# Designing a nanobody against a Microbacterium protein

The target was an endonuclease domain-containing protein from Microbacterium.

Target sequence: MPSGCNRIRRPGVTGRSLTVEPSDIVEVEGLRCSSPLRTWAELAELLDVGPLTAISDRLLACRDPLATRADLERMHRRFLGGRGSRRRRLAVDFADDRAESPRESELRVLLIQAGLPVPESNVEIFDGHRFVARVDLLYRGARLVIEYDGDYHRDPRQWSRDQSRRAELESLGYRVSVVTARDFDAPEALLMRIRRLLGQAHA

Starting nanobody, numbered sequentially along the chain: EVQLQASGGGLVQAGGSLRLSCAASRSISDVIQNGWYRQAPGKQRELVASIIFNTITNYPDSVKGRFAISRDNAENTVYLQMNSLKPEDTAVYYCNTENRRYENFWGQGTQVTVSS

Folding the sequences together gives this model.
């Protein structure tokens, strides 16, 4: 997650082209910095839609919100017409307050931009009343779970727990597709596989 | 209580066209996607068109170039234009709307029959 405290000059100084409102400034450990919301708006000039949406998700995060969707819309309007406006528009539209990691957000955006349906984020799966698993992304109608796994150095206990969890989900009729860092680098095969799985109920 | 109503089905000759409509009984807030699905006898329901955030469309290869989904926000209506119909397109067609709270609304099906 991009973060950082940017020192900014207080607004009202004659001769400056930068417009800053009081709400754009927060204090962190005695320093005056750009707010997370202002920082997000400025980063649209530098970040692609995936990473930018991950920041939108963090701002909206239902467990610890830093902004509302209305706040994102208002800030976007303050930057209309500038560089990154299209990316910011998409980052607001694609944002999901349930996402719990940047990689999950980026994976969701990858799927959406490929024209696949919008999956549910951070979904708890139950067998009756028994909790089974919390999954990264779910296509509920297709019972397709999509999970990111970027850890090449998994210890044996973690691997065993992951296999048991997958087996249990599969025993309940879910299909589990695991996405690796390599898939992000060359996503065409991944996207084709997911598209096939979503359409696969036929012949 | 929101209800979707699908209409526009019927009997058509191969090569013909139909336009399906799906109207919501009242506005659904925070819609993120709409879809059209079909189900032929003995087969599972399959997606045939989706529109995401009113801009991104998706079609399986079986209908790509022949079907077009669109949405009229002012009328709370989603359309499916079906051209160059084939007998294989014979099915009951269903519409779906999903909002940001993951609530899914389904319409009653409308029968499309494409004669040989």
């Amino acid at each position: 997650m991009p973060s950082g405290c940017n020192r900014i000059r207080r607004p009202g100084v004659t001769g400056r082209s930068l417009t800053v409102e009081p709400s754009d400034i927060v204090e962190v450990e005695g320093l005056r910095c750009s707010s997370p919301l202002r920082t997000w708006a400025e980063l649209a000039e530098l970040l692609d839609v995936g990473p930018l949406t991950a920041i939108s998700d963090r701002l909206l995060a239902c467990r610890d919100p830093l902004a509302t969707r209305a706040d994102l819309e208002r800030m976007h309007r303050r930057f209309l017409g500038g560089r990154g406006s299209r990316r910011r528009r998409l980052a607001v539209d694609f944002a999901d307050d349930r996402a719990e990691s940047p990689r999950e957000s980026e994976l969701r955006v990858l799927l959406i931009q490929a024209g696949l349906p919008v999956p549910e984020s951070n979904v708890e799966i139950f067998d009756g009343h028994r909790f089974v698993a919390r999954v990264d992304l779910l296509y509920r109608g297709a019972r397709l779970v999509i999970e990111y796994d970027g850890d090449y150095h998994r210890d044996p206990r973690q691997w065993s727990r992951d296999q048991s969890r997958r087996a249990e989900l599969e025993s309940l009729g879910y299909r589990v597709s695991v996405v690796t860092a390599r898939d992000f680098d060359a996503p065409e095969a991944l996207l084709m596989r997911i598209r096939r799985l979503l359409g696969q109920a036929h012949a | 209580e929101v209800q979707l109503q699908a209409s526009g089905g019927g009997l058509v000759q191969a090569g013909g066209s139909l336009r399906l409509s799906c109207a919501a009984s009242r506005s659904i807030s925070d819609v993120i996607q709409n879809g059209w699905y079909r189900q032929a006898p003995g087969k599972q329901r399959e997606l045939v068109a989706s529109i995401i955030f009113n801009t991104i469309t998706n079609y399986p290869d079986s209908v790509k170039g022949r079907f077009a989904i669109s949405r009229d926000n002012a009328e709370n209506t989603v359309y499916l234009q079906m051209n160059s119909l084939k007998p294989e397109d014979t099915a009951v067609y269903y519409c779906n709307t999903e909002n940001r709270r993951y609530e899914n609304f389904w319409g009653q099906g409308t029968q499309v029959t494409v004669s040989s």

Every structure and effect described here came from a computer prediction, and none was measured.

1. The first mutant carried Glu98Gln in the nanobody's CDR3, where the glutamate had made no steady contact with the target. With this swap, predicted binding was about the same as for the starting design, which remained the reference. Glutamine only grazed the target's Val118, so trading a charge for an amide apparently added little in this setting.

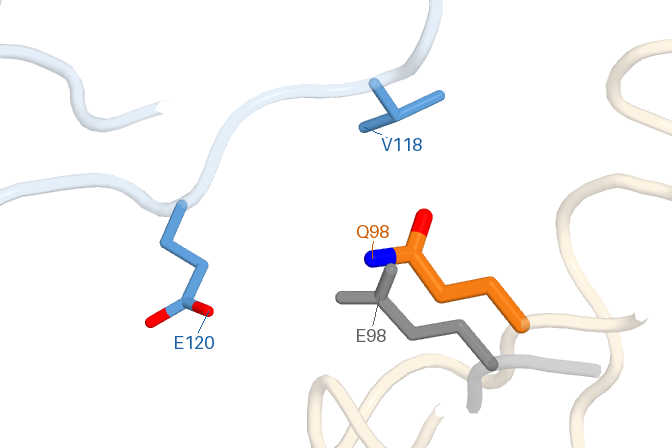
Glu98Gln near Val118 and Glu120, with the old side chain in gray, the new one in orange and target residues in blue. These views use one predicted model apiece and draw its polar contacts as dashes; the description keeps to bonds found in a majority of the models.

2. Phe53Trp enlarged a CDR2 ring that lay against the target's Asp93, Phe94, Ile112 and Val118. The model suggested that this left affinity far lower than before. The mutant could not be placed on the target with confidence. Tryptophan's double ring may have been too bulky for this mostly hydrophobic patch.

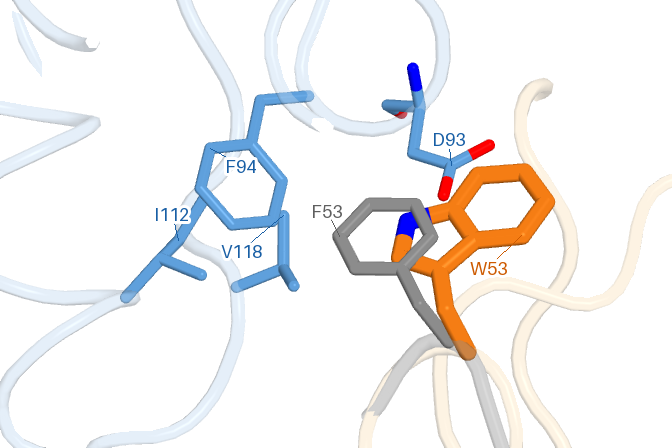
Phe53Trp laid onto the earlier design's pose, with target residues Asp93, Phe94, Ile112 and Val118.

3. Three CDR2 swaps came together: Ile52Arg, Phe53Ile and Asn58Gln. Ile52 and Asn58 had both touched the target's Gly115, while Phe53 covered the patch around Phe94. The mutant showed greatly reduced predicted binding, and no reliable pose emerged. Adding a charge, removing an aromatic ring or lengthening an amide could each have disturbed the fit, and their effects could not be separated.

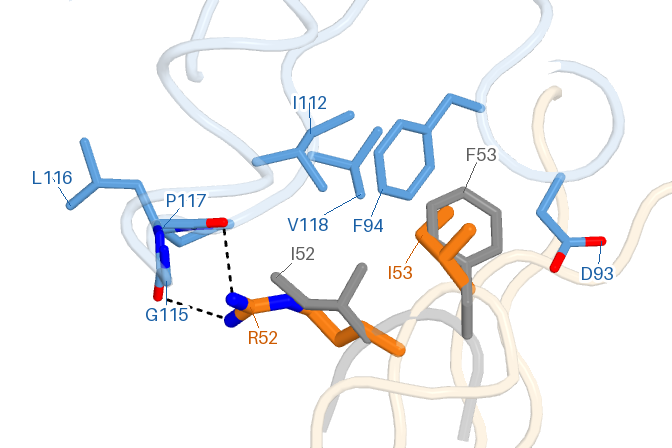
Phe53Ile and Ile52Arg, with target residues Asp93, Phe94, Ile112 and Gly115 through Val118.

4. Gln33Arg replaced a CDR1 glutamine that rested against the target's Val118 and hydrogen-bonded to its backbone. Here the swap raised predicted binding, and the mutant became the reference. Arginine lay against the target's Pro117 instead. The nanobody's Tyr102 also changed partners, leaving Asp96, Arg98 and Ser121 for contact with Val118 and Pro119, including a hydrogen bond to the proline's backbone. The gain may have come from this closer fit along the target loop.

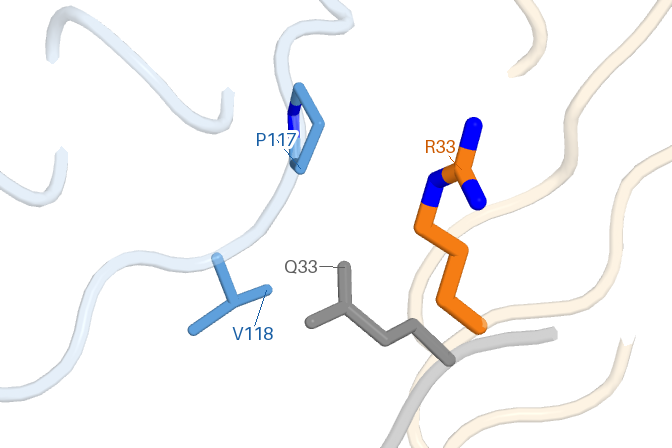
Gln33Arg beside the target's Pro117 and Val118.

5. Next door in CDR1, Ile32Leu altered a side chain that leaned on the target's Val118. Carrying it, the nanobody was predicted to bind far more weakly than the reference, and the model found no convincing way to dock it. Leucine and isoleucine are equal in size and similarly greasy, so shape was the likely issue. Isoleucine branches closer to the backbone, which may have suited the valine contact or steadied CDR1.

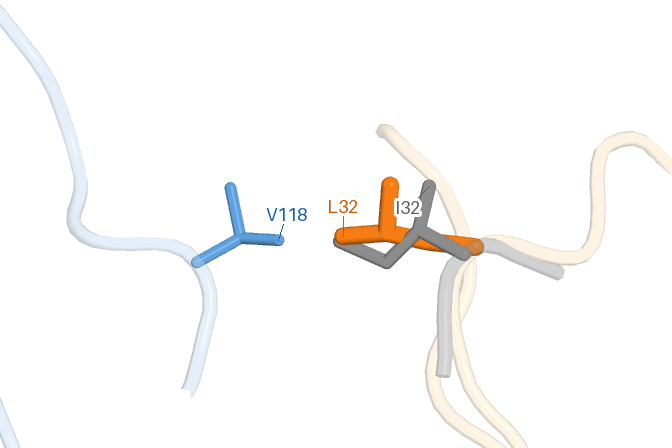
Ile32Leu beside the target's Val118.

6. Glu98Gln was tried again, now alongside Arg33, with the glutamate still lacking a steady target contact. The model put affinity higher than before, and this mutant became the reference. The pose shifted, and Gln98 settled against the target's Pro117 and Val118, hydrogen-bonding to the Val118 backbone. Arg33 gained contact with Leu116 and hydrogen bonds to the backbone of Gly115 and Leu116. In exchange, the nanobody's Phe53 lost Val118, Ile56 lost Ile112, and Arg100 lost its bond to Ala95. An amide can donate a hydrogen bond where a carboxylate cannot, but that advantage seemed to count only with Arg33 present.

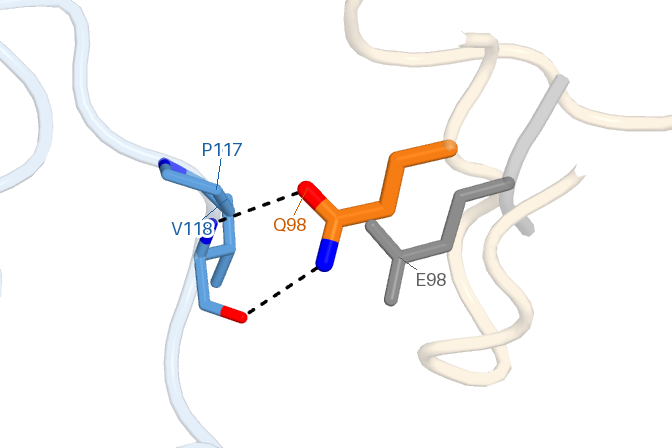
Glu98Gln beside the target's Pro117 and Val118.

7. Glu103Asn removed a negative charge from a CDR3 position with no lasting target contact. This mutant showed reduced binding in the prediction and was set aside. Asparagine did not engage the target either, though the nanobody's Ser50 lost touch with the target's Gly115. The contacts offered no clear explanation for the drop.

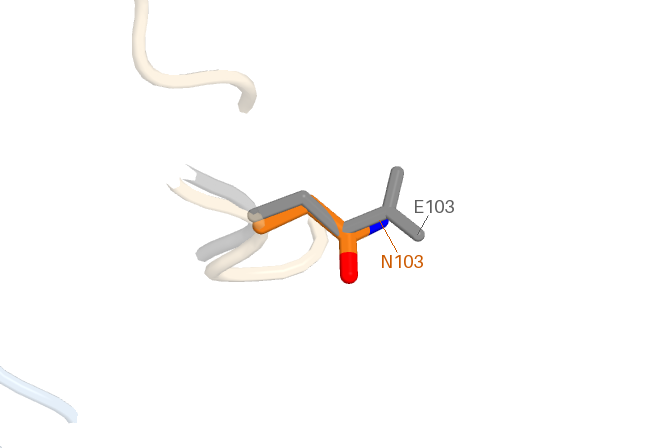
Glu103Asn, with no target residue close enough to draw.

8. Thr57Ile changed a CDR2 threonine that had no steady partner on the target. Here predicted binding held roughly level, and the reference stayed as it was. Isoleucine found no partner either, so its extra hydrophobic surface probably had nothing to cover.

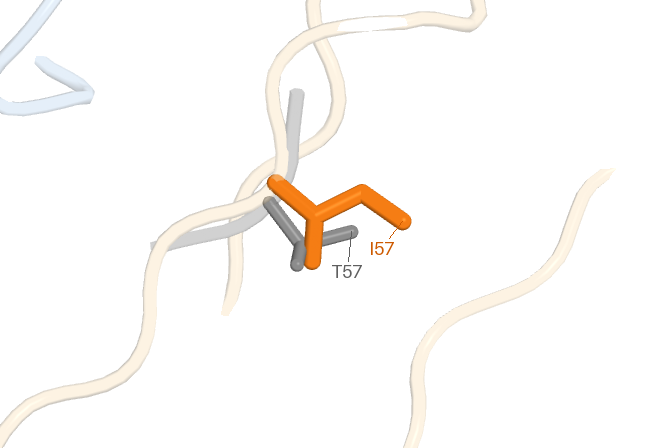
Thr57Ile, with no target residue within drawing range.

9. Asp30Asn neutralized a CDR1 aspartate that stood clear of the target. Carrying this swap, the nanobody was essentially unchanged in predicted binding, so it was not kept. Asparagine also stayed out of the interface, suggesting that this charge mattered little.

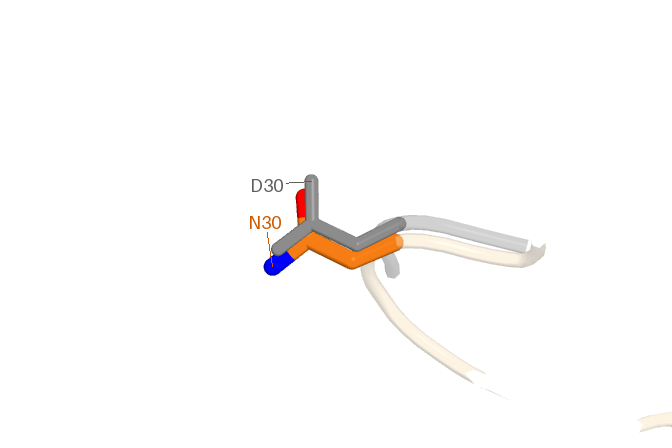
Asp30Asn, with no target residue near enough to show.

10. This mutant combined Asn54Asp and Thr57Ile in CDR2 with Tyr102Leu in CDR3. Of the old residues, only Tyr102 had steadily engaged the target, lying against Val118, Pro119 and Glu120 and, in the current pose, hydrogen-bonding to Asp96. The model suggested higher affinity than before, and all three swaps entered the reference. Leu102 kept only the Val118 and Glu120 contacts, while Asp54 and Ile57 made no steady ones. A smaller side chain may have sat more comfortably against the loop, but no single swap could be credited, and Thr57Ile alone had been neutral.

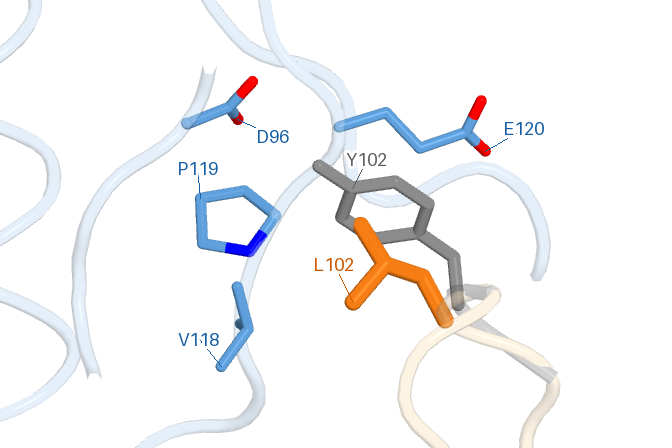
Tyr102Leu with the target's Asp96, Val118, Pro119 and Glu120.

11. Asn58Ile replaced a CDR2 asparagine that now hydrogen-bonded to the backbone of the target's Gln113 and touched Ala114 and Gly115, where a helix gives way to the loop. The mutant showed weaker predicted binding than the reference. Isoleucine preserved the contacts with Ala114 and Gly115 but had no polar group for the hydrogen bond, whose loss was the likely cost.

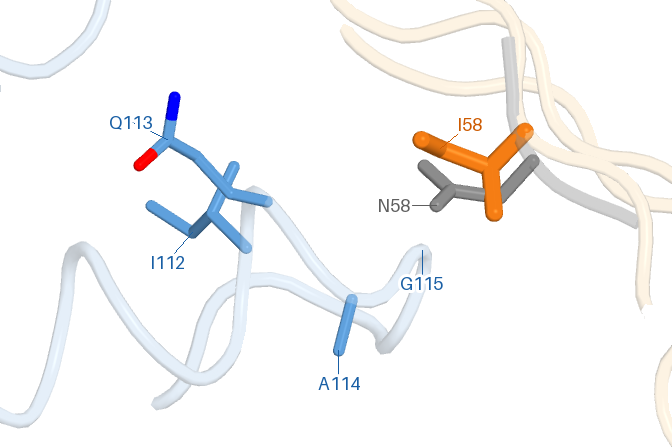
Asn58Ile beside target residues Ile112, Gln113, Ala114 and Gly115.

12. Gln98Tyr put an aromatic ring in place of the CDR3 glutamine that nestled against the target's Pro117 and Val118 and bonded to the latter's backbone. Here the swap sharply lowered predicted binding, leaving the pose uncertain. Tyrosine was probably too large and rigid to reproduce the amide's fit against the loop.

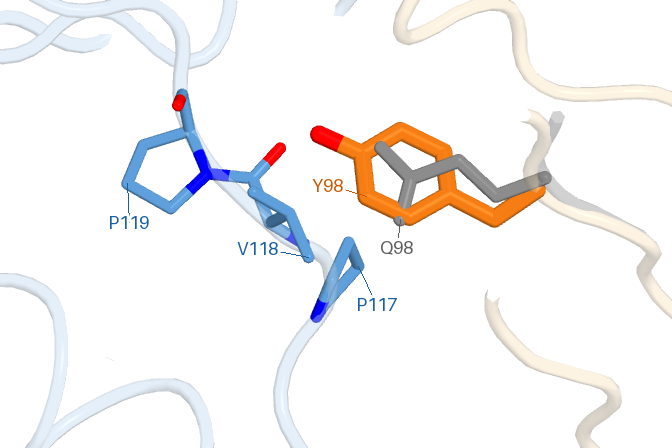
Gln98Tyr laid onto the earlier design's pose, with the target's Pro117, Val118 and Pro119.

13. Leu102Ile moved the branch point of the CDR3 side chain touching the target's Val118 and Glu120. With it, the nanobody was predicted to bind about as well as the reference, which kept its leucine. Isoleucine held both contacts. Elsewhere, the nanobody's Arg100 gained a hydrogen bond to the backbone of Asp93, and its Leu47 lost contact with Gly115. Unlike position 32, this site seemed to accept either shape.

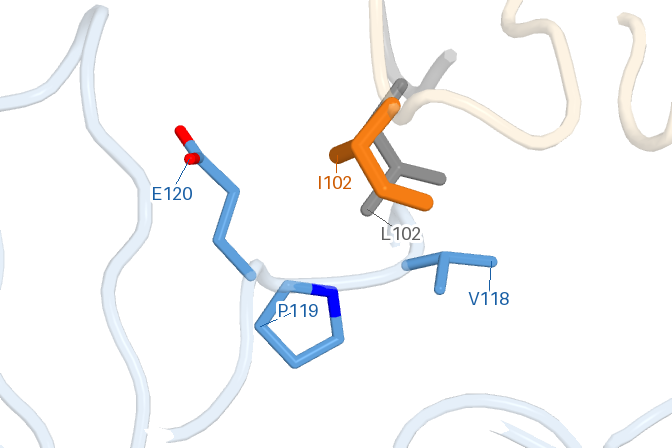
Leu102Ile beside the target's Val118, Pro119 and Glu120.

14. Asn58Lys placed a long, positive side chain where asparagine had met the target's Ala114 and Gly115 and bonded to the Gln113 backbone. The model left affinity far below that of the reference. Lysine retained only the Gly115 contact, and the pose shifted, with the nanobody's Ile56 leaving Leu90 and Phe94 and its Leu47 leaving Gly115. As with isoleucine, the hydrogen bond disappeared, and lysine's length or charge may also have pushed CDR2 out of place.

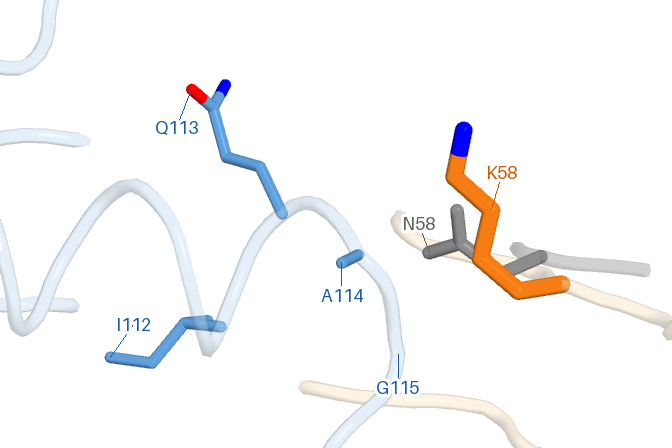
Asn58Lys beside target residues Ile112, Gln113, Ala114 and Gly115.

15. Arg100Ser shortened a CDR3 arginine whose positive charge sat near that of the target's Arg69. The mutant showed about the same predicted binding and was not carried forward. Serine made no steady target contact. Removing like charges from each other's vicinity can help, but any repulsion here was probably weak, or was offset by something else the arginine supplied.

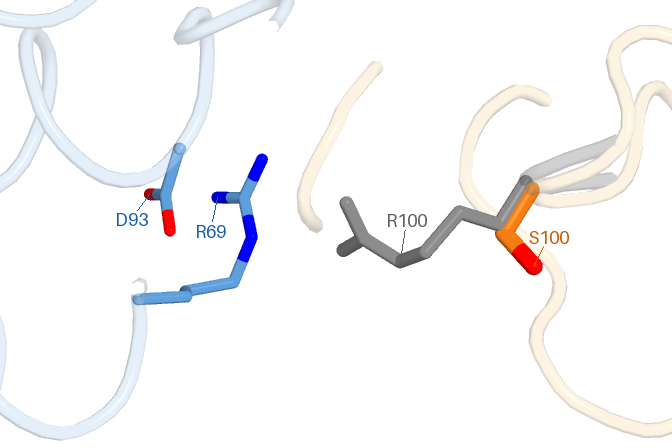
Arg100Ser with the target's Arg69 and Asp93.

16. Ile52Arg and Phe53Tyr in CDR2 were combined with Leu102Tyr in CDR3. On the target, Ile52 had touched Ile112, Phe53 had covered Asp93 and Phe94, and Leu102 had met Val118 and Glu120. Together the swaps greatly lowered predicted binding, and the model could not settle on a pose. Tyr102 had been compatible with earlier references, so suspicion fell on the added charge and hydroxyl in CDR2. Both mutants containing Ile52Arg had fared badly, but both also altered Phe53, leaving the cause unresolved.

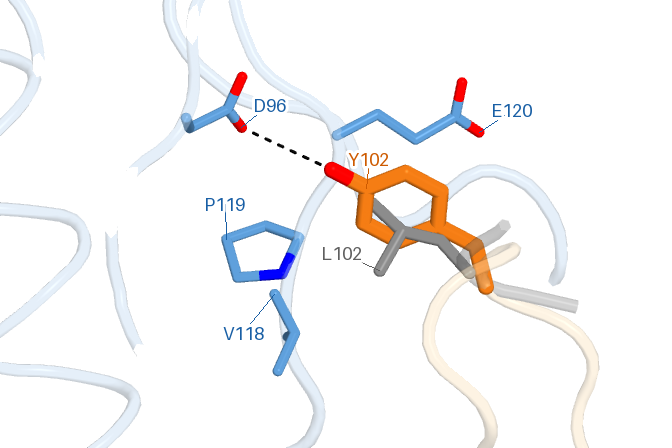
Leu102Tyr with the target's Asp96, Val118, Pro119 and Glu120.

17. Arg33Gln restored the original CDR1 residue, removing an arginine that lay along the target's Leu116 and Pro117 and hydrogen-bonded to the backbone of Gly115 and Leu116. Carrying it, the nanobody was severely impaired in predicted binding. Glutamine kept only the Pro117 contact. Other nanobody residues slipped too: Ser50 from Gly115, Asn58 from Ala114, and Gln98 from Pro117. Arginine's reach and hydrogen-bond donors appeared to hold this whole stretch of the interface together.

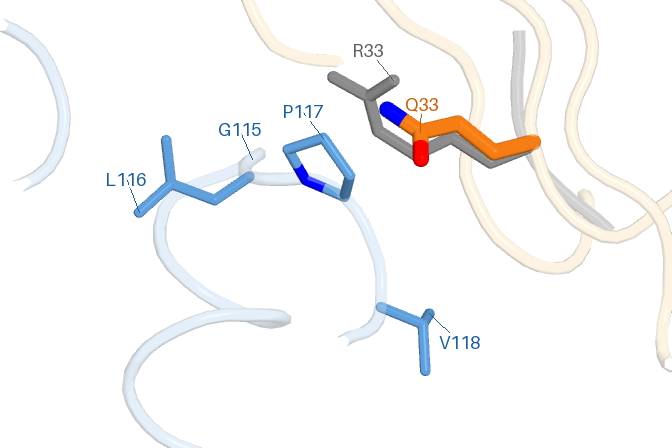
Arg33Gln beside the target's Gly115, Leu116, Pro117 and Val118.

The best design overall was mutant 10, which carried Gln33Arg, Asn54Asp, Thr57Ile, Glu98Gln and Tyr102Leu. It was predicted to bind far better than the starting nanobody, with a confidently modelled interface.

Final sequence: EVQLQASGGGLVQAGGSLRLSCAASRSISDVIRNGWYRQAPGKQRELVASIIFDTIINYPDSVKGRFAISRDNAENTVYLQMNSLKPEDTAVYYCNTQNRRLENFWGQGTQVTVSS

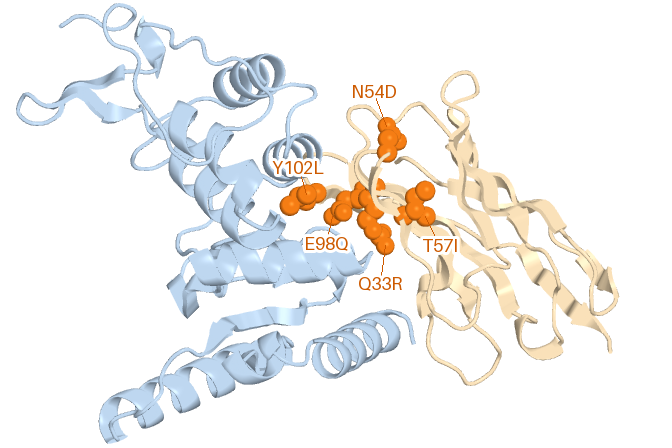
The whole final complex, with the target in pale blue, the nanobody in pale orange and side chains that differ from the start as orange spheres.

Above all, the predictions favored a binder that gripped the target's backbone from Gln113 to Val118. That called for hydrogen-bond donors of the right length: the nanobody's Arg33 reaching Gly115 and Leu116, Asn58 reaching Gln113, and Gln98 reaching Val118, with Ser50 also bonding to Gly115. Gln98 helped only once Arg33 was in place, so a neutral swap could be worth revisiting after the interface changed.

Around those bonds, the model favored closely fitted hydrophobic side chains: isoleucine at binder position 32 against the target's Val118, phenylalanine at 53 against Asp93 and Phe94, and leucine or isoleucine at 102 against Val118 and Glu120. The nanobody's Ile52 and Ile56 covered the target's Ile112, Leu90 and Phe94. Its framework residues Gln44, Arg45, Leu47 and Trp106 also made contact, though none was varied.

The predictions argued against larger rings at binder positions 53 and 98, leucine at 32, glutamine at 33, isoleucine or lysine at 58, asparagine at 103 and, less certainly, arginine at 52. Single swaps at positions 30, 57 and 100 made little predicted difference.